Side-chain replacements in a minibinder against a MarR family regulator

The target is a DNA-binding MarR family transcriptional regulator from Actinomycetes, possibly represented by a single domain.

Target sequence: MIEATLAYRLLKASKAARPAIWPVLADVGLHPGQDLLLARLWESDGITQSELIARIGVEPPTVTKALQRLERAGYLRREPGPGRTRTVHLTEAGRALQAPVEQAWLEADALITARLSEADAARLAELLGRVTG

Starting binder sequence: SKERRKHMKKILKRYIKLYAKFEDKEEAERFSGVLFRVLYSLVKKGRVKEADEVMEESEKATPEERKKLEEKLKELEKELKKE

Backbone model:
Amino acid sequence: MIEATLAYRLLKASKAARPAIWPVLADVGLHPGQDLLLARLWESDGITQSELIARIGVEPPTVTKALQRLERAGYLRREPGPGRTRTVHLTEAGRALQAPVEQAWLEADALITARLSEADAARLAELLGRVTG
Amino acid sequence: SKERRKHMKKILKRYIKLYAKFEDKEEAERFSGVLFRVLYSLVKKGRVKEADEVMEESEKATPEERKKLEEKLKELEKELKKE
């Protein structure tokens, strides 16, 4: 019964993407999810930590810990802001990671869509967008 | 393979260091994008020595030489996609 659900099918599809992404992340010292944090900065550098928390949608201590790891790795710097907040800025090393990480996600996409037509892949993306909304 | 993965890790470190040397950020992003895609494809296809040559050429290129190298890389990327 569980294996017939869409929830289970989504879990399996997500796991199919891991071999394309996780080794690349490990090679550059990133934990899963930290690439998505960097993606927000590739879109908008210099935003506040509060804005990152809002965009990522996970617990604030999780974002703070990720930022500490990324700063220690040399991929970003945090600068003082008003009150308790800070702005977050990519280093050149952090900017350099965009192409490798994006390539890993393209490979993951290819693994997911390997047996789908272009039209079916586009429809799946649309339907998933409705689900996550 | 395990050996290709190790080689890609070494190239990643060199690629990141090269990125940091660019003075023009728009050129850095444009050049580095095509460079990485070419390096990745070459290593994935087992053409590791060719990837090393491309990486070394990129590291040694002067700013003037980079325009010509970028066009060479775009052509190579196109060729690699046909395979």
């Amino acid at each position: 019964m569980i294996e017939a659900t869409l929830a289970y099918r989504l879990l399996k599809a997500s796991k199919a993407a891991r071999p394309a992404i996780w080794p690349v992340l490990a090679d550059v010292g990133l934990h899963p999810g930290q690439d998505l944090l960097l993606a927000r900065l590739w879109e908008s550098d210099g935003i506040t930590q509060s804005e990152l928390i809002a965009r990522i949608g996970v617990e604030p201590p999780t974002v703070t810990k990720a930022l500490q790891r990324l700063e220690r790795a040399g991929y970003l710097r945090r600068e003082p802001g008003p009150g308790r907040t800070r702005t977050v800025h990519l280093t050149e090393a952090g900017r350099a990671l965009q192409a490798p990480v994006e390539q890993a996600w393209l490979e993951a996409d290819a693994l997911i869509t390997a047996r789908l037509s272009e039209a079916d892949a586009a429809r799946l993306a649309e339907l998933l967008g409705r689900v996550t909304g | 393979s395990k050996e290709r993965r190790k080689h890609m890790k070494k190239i990643l470190k060199r690629y990141i260091k090269l990125y940091a040397k660019f003075e023009d950020k728009e050129e850095a992003e444009r050049f580095s994008g095509v460079l990485f895609r070419v390096l990745y494809s070459l290593v994935k296809k087992g053409r590791v020595k060719e990837a090393d040559e491309v990486m070394e050429e990129s590291e040694k290129a002067t700013p003037e030489e980079r325009k010509k190298l970028e066009e060479k890389l775009k052509e190579l990327e196109k060729e690699l996609k046909k395979e």

Every structure and effect reported here is computed by a predictive model rather than measured.

Design 1. The replacement under evaluation is Y19->R, and the resulting binder is predicted to hold the target far more loosely than the starting design. Y19, on the binder's first helix, lies against target R95 and A96. With arginine the complex cannot be modelled reliably, so the new contacts are unknown. Losing the aromatic ring and bringing a positive charge near target R95 could both contribute. Y19 is retained.

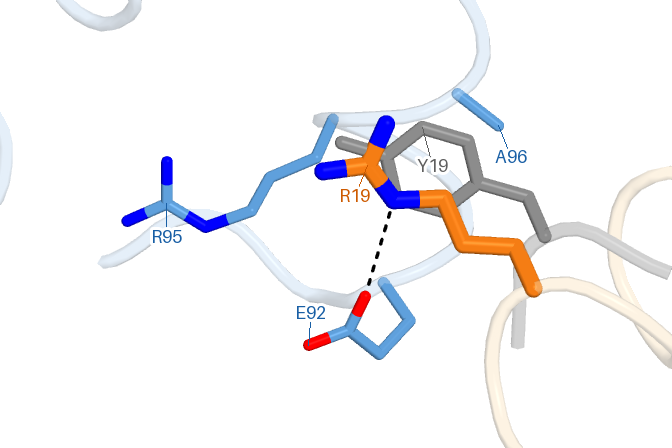
Y19->R beside target E92, R95 and A96, with the old side chain in gray, the new one in orange and target residues in blue. Each close-up shows one of several predicted models, with close polar atoms joined by dashes; the text follows the consensus of the predictions, so the two can differ.

Design 2. The predicted outcome for G33->P, with the starting design as the point of comparison, is a gain in binding. G33, on the binder's second helix, has no consistent contact with the target, whereas proline grazes target A99. Binder Y19 also comes to rest against target E92. Proline restricts the backbone much more than glycine, so it may act by adjusting how the helix sits. The replacement is carried forward.

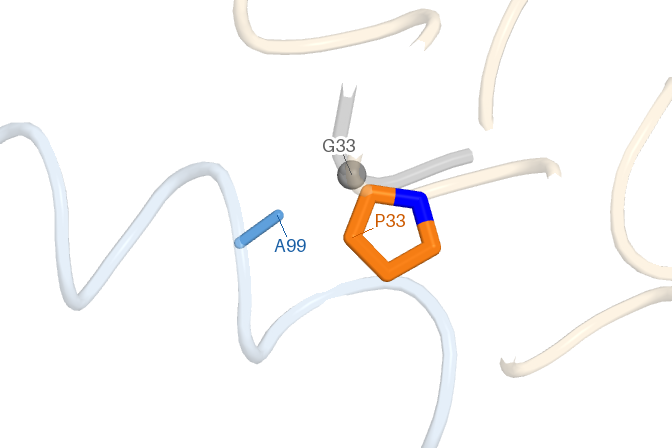
G33->P beside target A99.

Design 3. Adding A20->G + F36->Y + E70->Y is expected to make binding tighter than in the best design so far. On the binder's second helix, Y36 covers target A99, P100 and Q103, as phenylalanine does. Binder position 20 only brushes target E92 with either residue, and position 70, on the fourth helix, still has no lasting target contact. The salt bridge from binder K25 to target E92 is lost. These contacts do not explain the gain, and all three replacements are carried forward without individual credit.

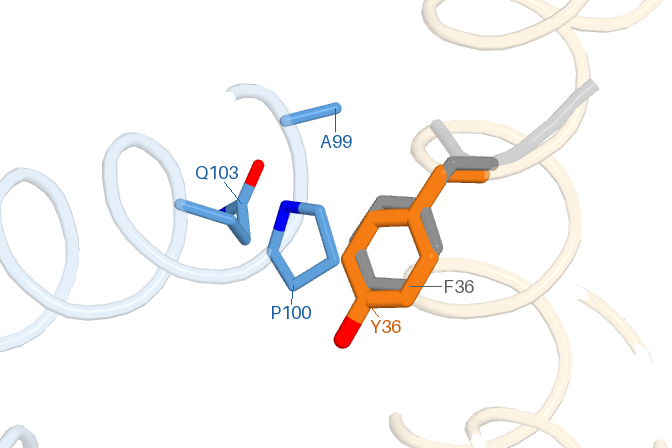
F36->Y with target A99, P100 and Q103.

Design 4. Due to L12->M, the modelled interaction is undermined relative to the best design so far. L12, on the binder's first helix, sits against target V28 and P100. Methionine keeps both contacts and also reaches target D27. Branched leucine may suit this nonpolar patch better than a longer, more flexible chain that extends toward a charged residue. L12 stays.

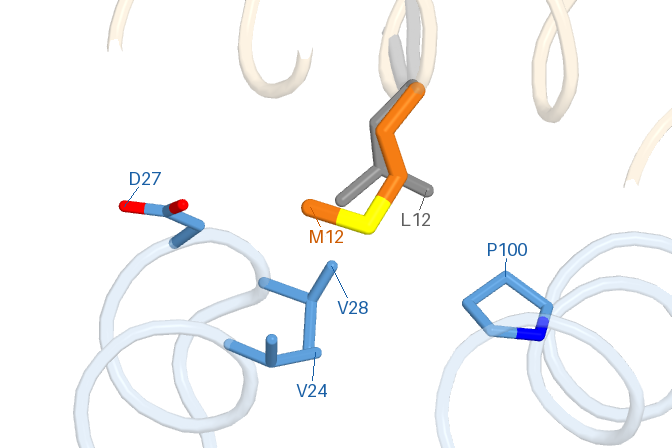
L12->M with target V24, D27, V28 and P100.

Design 5. Here Y36->V + Y40->M + Y70->E is evaluated, and the result is a tighter predicted binder than the best design so far. On the binder's second helix, V36 keeps the contacts with target A99 and P100 but gives up Q103, which binder R37 now meets. Binder Y40 touches target Q103 and hydrogen-bonds to E107, whereas M40 forgoes that bond and lies across target V24, P100 and Q103. Binder position 70 returns to glutamate, still without a stable contact.

Elsewhere, binder L12 loses touch with target P100, and binder Y19 with target E92. Exchanging two rings for slimmer nonpolar side chains may let the second helix fit more closely around target P100, although the individual contributions are not separated. All three replacements are carried forward.

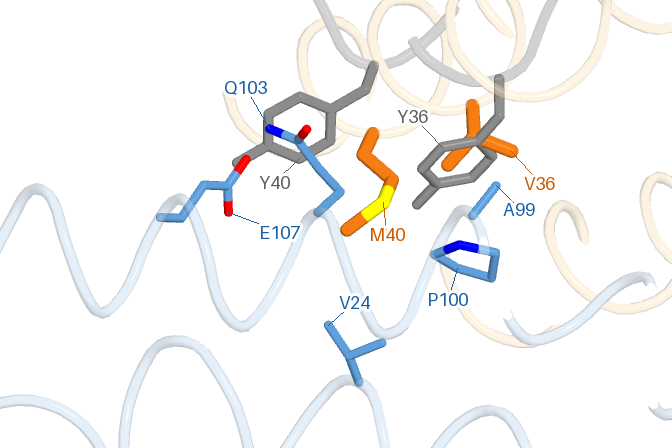
Y40->M and Y36->V with target V24, A99, P100, Q103 and E107.

Design 6. The computed outcome for M8->F + Y19->F + V36->F, set against the best design so far, is a large loss of binding. Position 8, on the binder's first helix, contacts target D27 with either side chain. Binder F19 lacks the tyrosine hydroxyl and adds target E92 to its contacts with R95 and A96. Binder F36 reaches target Q103 as well as A99 and P100, while binder M40 loses its contact with P100. The ring at position 36 may crowd the methionine one turn away, but any of the three replacements could be responsible. None is kept.

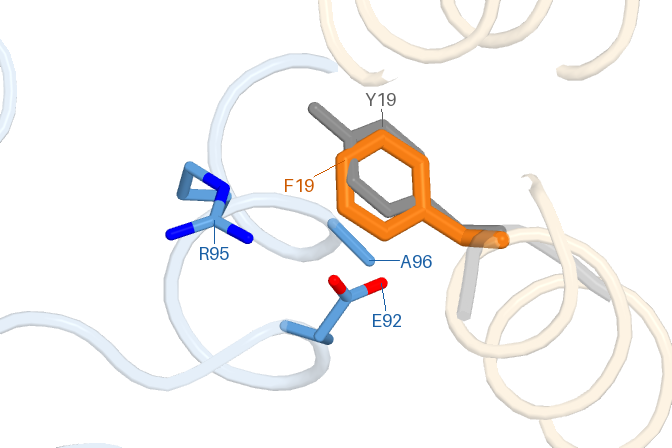
Y19->F with target E92, R95 and A96.

Design 7. Introducing K9->R is expected to leave binding about the same as in the best design so far. Lysine and arginine at this position on the binder's first helix both lean on target D27. Each offers a long, positively charged side chain next to an acidic residue, which probably accounts for their similar behavior. K9 is retained.

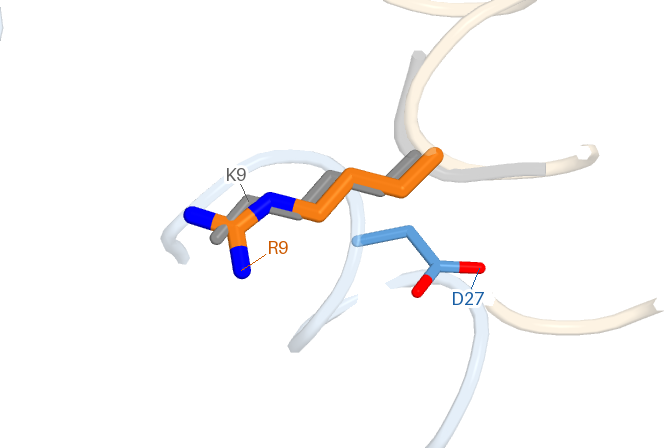
K9->R beside target D27.

Design 8. With M8->F + E29->R + V36->F, the predicted interaction is severely undermined compared with the best design so far. Binder M8 rests on target D27, but F8 only skims V24 and D27. On the binder's second helix, E29 has no regular partner, and R29 brings a like charge close to target R95. Binder F36 again adds target Q103 to A99 and P100, and binder M40 again comes off P100.

Binder Y15 also loses a hydrogen bond to the backbone of target A96, while binder R5 gains one to the backbone of target P23 and binder L12 regains target P100. Charge repulsion may contribute, but the similar result in design 6 casts suspicion on the shared pair, M8->F + V36->F. The set is discarded.

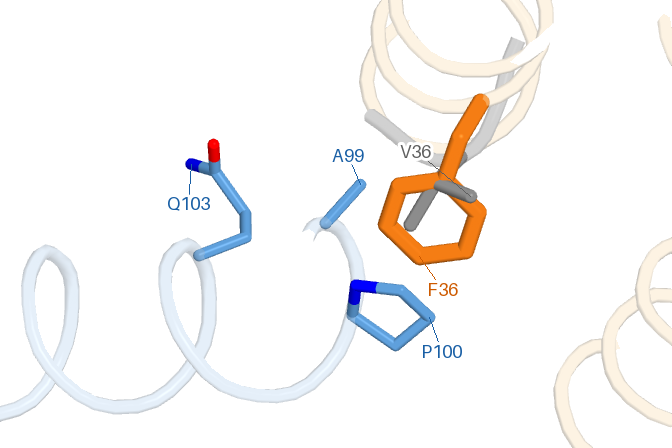
V36->F with target A99, P100 and Q103.

Design 9. The replacement examined is I16->R, and it gives a far looser predicted binder than the best design so far. I16, on the binder's first helix, nestles against target A93, A96 and L97. No dependable arrangement of the complex emerges with arginine. A likely reason is that these nonpolar residues offer nothing to compensate for burying a long, charged side chain. I16 stays.

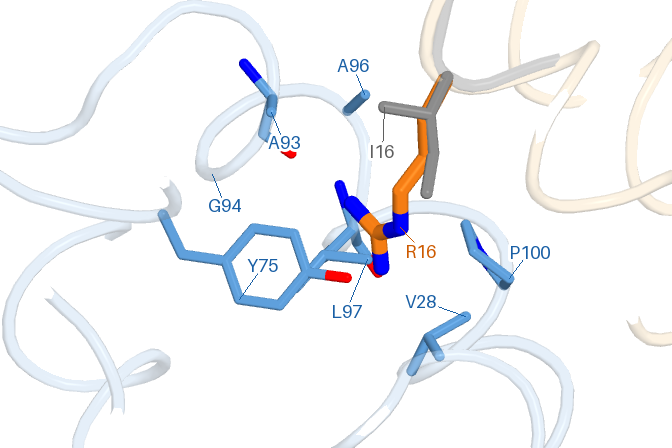
I16->R, overlaid on the earlier design's pose, with target V28, Y75, A93, G94, A96, L97 and P100.

Design 10. For R5->K + I16->V + R37->K, the predicted binding outcome against the best design so far is essentially a wash. Binder R5 lightly touches target P23, A26 and D27, and K5 brushes only D27. Binder V16 keeps target A93 and A96 but no longer reaches L97, while binder K37 meets target Q103 as arginine does. Each replacement preserves charge or nonpolar character, which may explain why the combination is tolerated. It is not adopted.

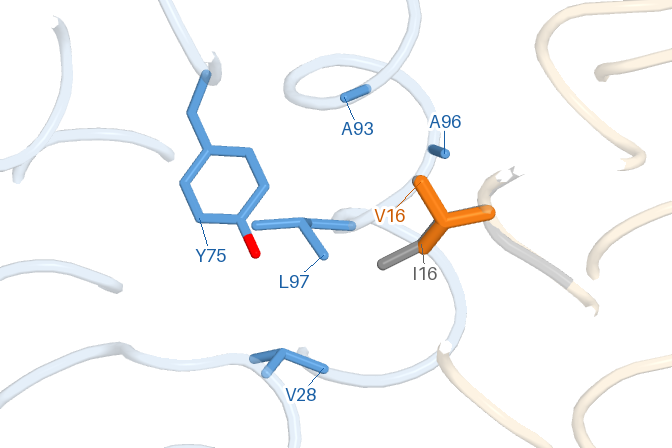
I16->V with target V28, Y75, A93, A96 and L97.

Design 11. Adding K9->Y to the best design so far is expected to make binding weaker. Tyrosine lies against target D27 just as lysine does, but carries no positive charge. Since arginine is tolerated in design 7, the inference is that a complementary charge matters here beyond simple contact. K9 is kept.

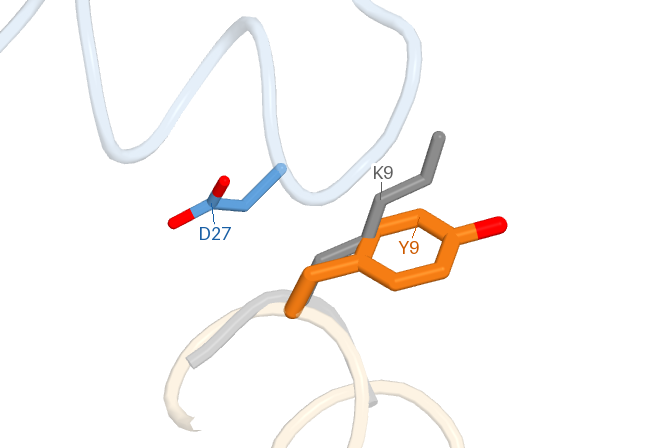
K9->Y beside target D27.

Design 12. Owing to G20->A + E29->Q + M40->Y, the modelled interaction is weakened relative to the best design so far. Binder A20 makes fuller contact with target E92 than glycine does, and binder position 29 remains without a consistent partner. Binder Y40 keeps target V24 and hydrogen-bonds to D27, but lacks methionine's contacts with P100 and Q103. The salt bridge between binder K44 and target E107 also disappears. These losses along the second helix may outweigh the new contacts, though no replacement is tested alone. None is carried forward.

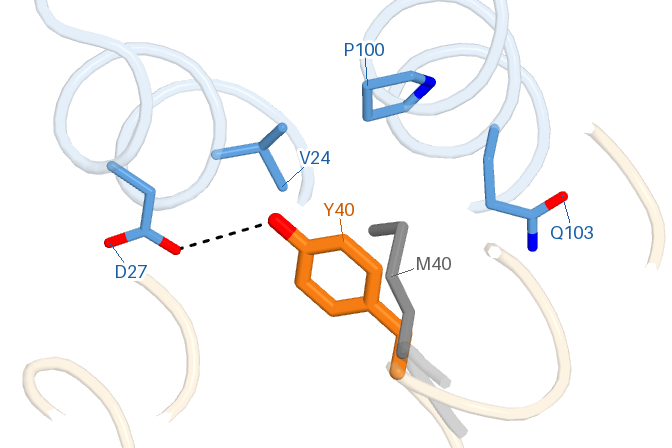
M40->Y with target V24, D27, P100 and Q103.

Design 13. The combination under evaluation is K25->Y + R37->T + K44->R, and the resulting binder is predicted to be far looser than the best design so far. Beforehand, along the binder's second helix, K25 grazes target E92, R37 rests on target Q103 and K44 forms a salt bridge with target E107. The variant cannot be placed on the target with confidence. Removing two positive charges near a partly acidic surface could be costly, but the cause is unresolved. The replacements are dropped.

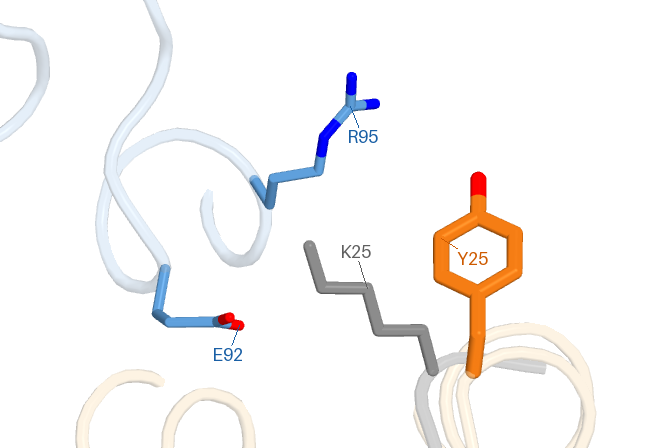
K25->Y, overlaid on the earlier design's pose, with target E92 and R95.

Design 14. The outcome computed for Y15->M, with the best design so far as the reference, is a large loss of binding. Y15, on the binder's first helix, lies over target A96 and P100 and hydrogen-bonds to the A96 backbone. Methionine retains only the P100 contact. Tyrosine appears to suit this site by combining a broad ring with a hydroxyl, although this replacement does not show which matters more. Y15 stays.

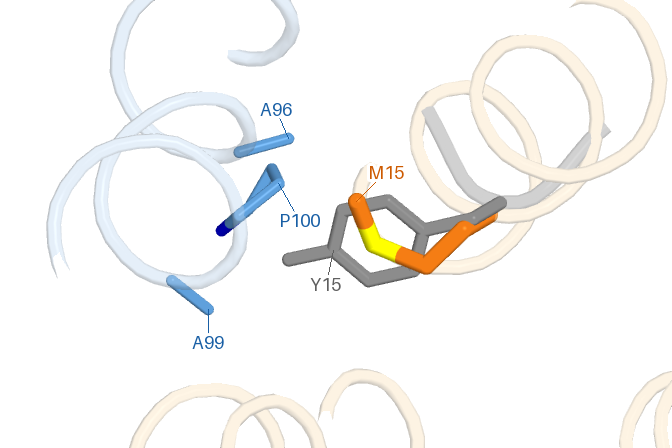
Y15->M with target A96, A99 and P100.

Design 15. Introducing L12->A + K25->S + S32->V is expected to make binding much weaker than in the best design so far. Binder L12 sits against target V28, whereas binder K25 and S32 make only glancing contact with target E92 and A99, respectively. The variant's placement is too uncertain to assign new contacts. Shortening leucine may leave a gap over target V28, but the other two replacements cannot be excluded as causes. None is retained.

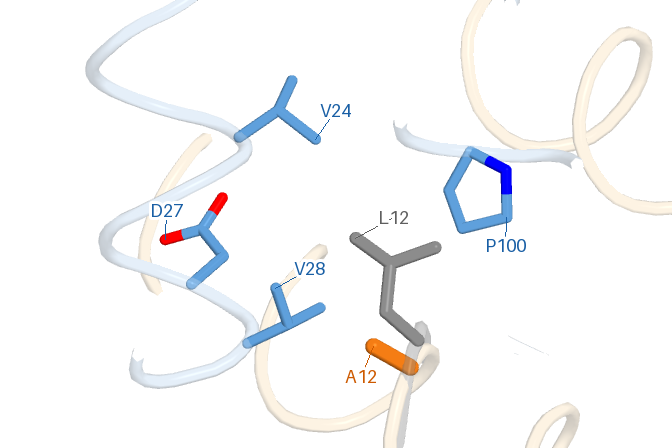
L12->A, overlaid on the earlier design's pose, with target V24, D27, V28 and P100.

Design 16. Due to I16->W, the predicted interaction is greatly undermined relative to the best design so far. Isoleucine fits against target A93, A96 and L97, while tryptophan yields no trustworthy model of the complex. Tryptophan is largely nonpolar, so its bulk is the likelier problem. A size limit would also fit the loss with arginine and the tolerance of valine within design 10. I16 is kept.

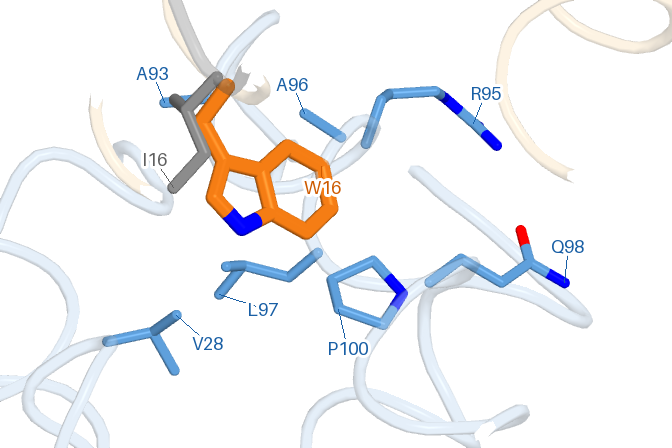
I16->W, overlaid on the earlier design's pose, with target V28, A93, R95, A96, L97, Q98 and P100.

Design 17. Here L12->M + Y15->F + K44->D is evaluated, and the result is a far looser predicted binder than the best design so far. Before the change, binder L12 contacts target V28, binder Y15 covers target A96 and P100, and binder K44 pairs with target E107. No reliable complex is obtained afterward. Phenylalanine lacks the hydroxyl for bonding to the target A96 backbone, aspartate could repel target E107, and L12->M is unfavorable alone in design 4. All three may contribute, and none is adopted.

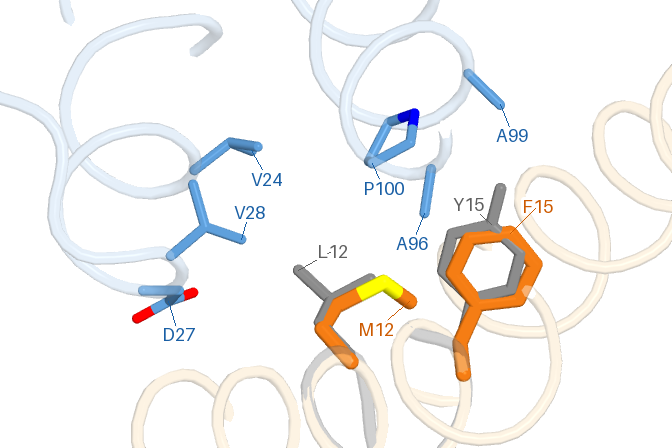
Y15->F and L12->M, overlaid on the earlier design's pose, with target V24, D27, V28, A96, A99 and P100.

The best design overall is design 5, which differs from the start by A20->G + G33->P + F36->V + Y40->M. Its interface is modelled with confidence, and its predicted binding is far better than that of the starting design.

Final binder sequence: SKERRKHMKKILKRYIKLYGKFEDKEEAERFSPVLVRVLMSLVKKGRVKEADEVMEESEKATPEERKKLEEKLKELEKELKKE

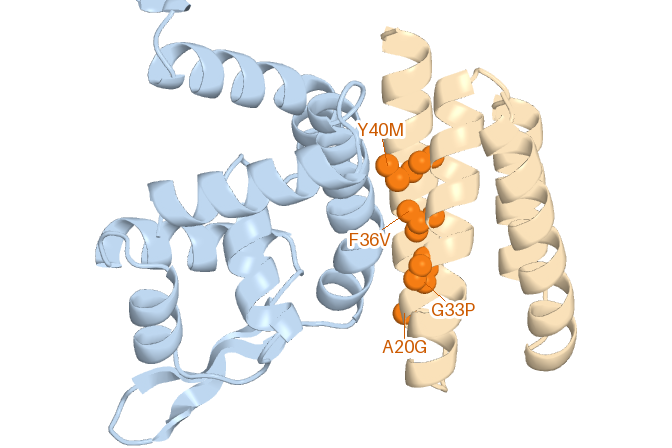
The whole final complex, with the target in pale blue, the binder in pale orange and side chains that differ from the start as orange spheres.

The predictions favor a binder that covers the target's nonpolar surface at V24, V28, A93, A96, L97, A99 and P100 with two helices. On the binder's first helix, they favor leucine at position 12, a compact branched residue at 16, tyrosine at 15 to bond to the target A96 backbone, and tyrosine at 19 against target R95 and A96. On the second helix, they favor proline at 33 and, on evidence from combined replacements, valine at 36 and methionine at 40 around target P100, with a long basic residue at 37 beside target Q103. Positive side chains at binder positions 9 and 44 appear to complement target D27 and E107.

The single binder replacements that the predictions advise against are tyrosine at 9, methionine at 12 or 15, arginine or tryptophan at 16, and arginine at 19. Less certainly, because these occur only in combinations, they disfavor introducing aromatic rings at 8, 36 and 40, or placing like charges beside target R95 and E107.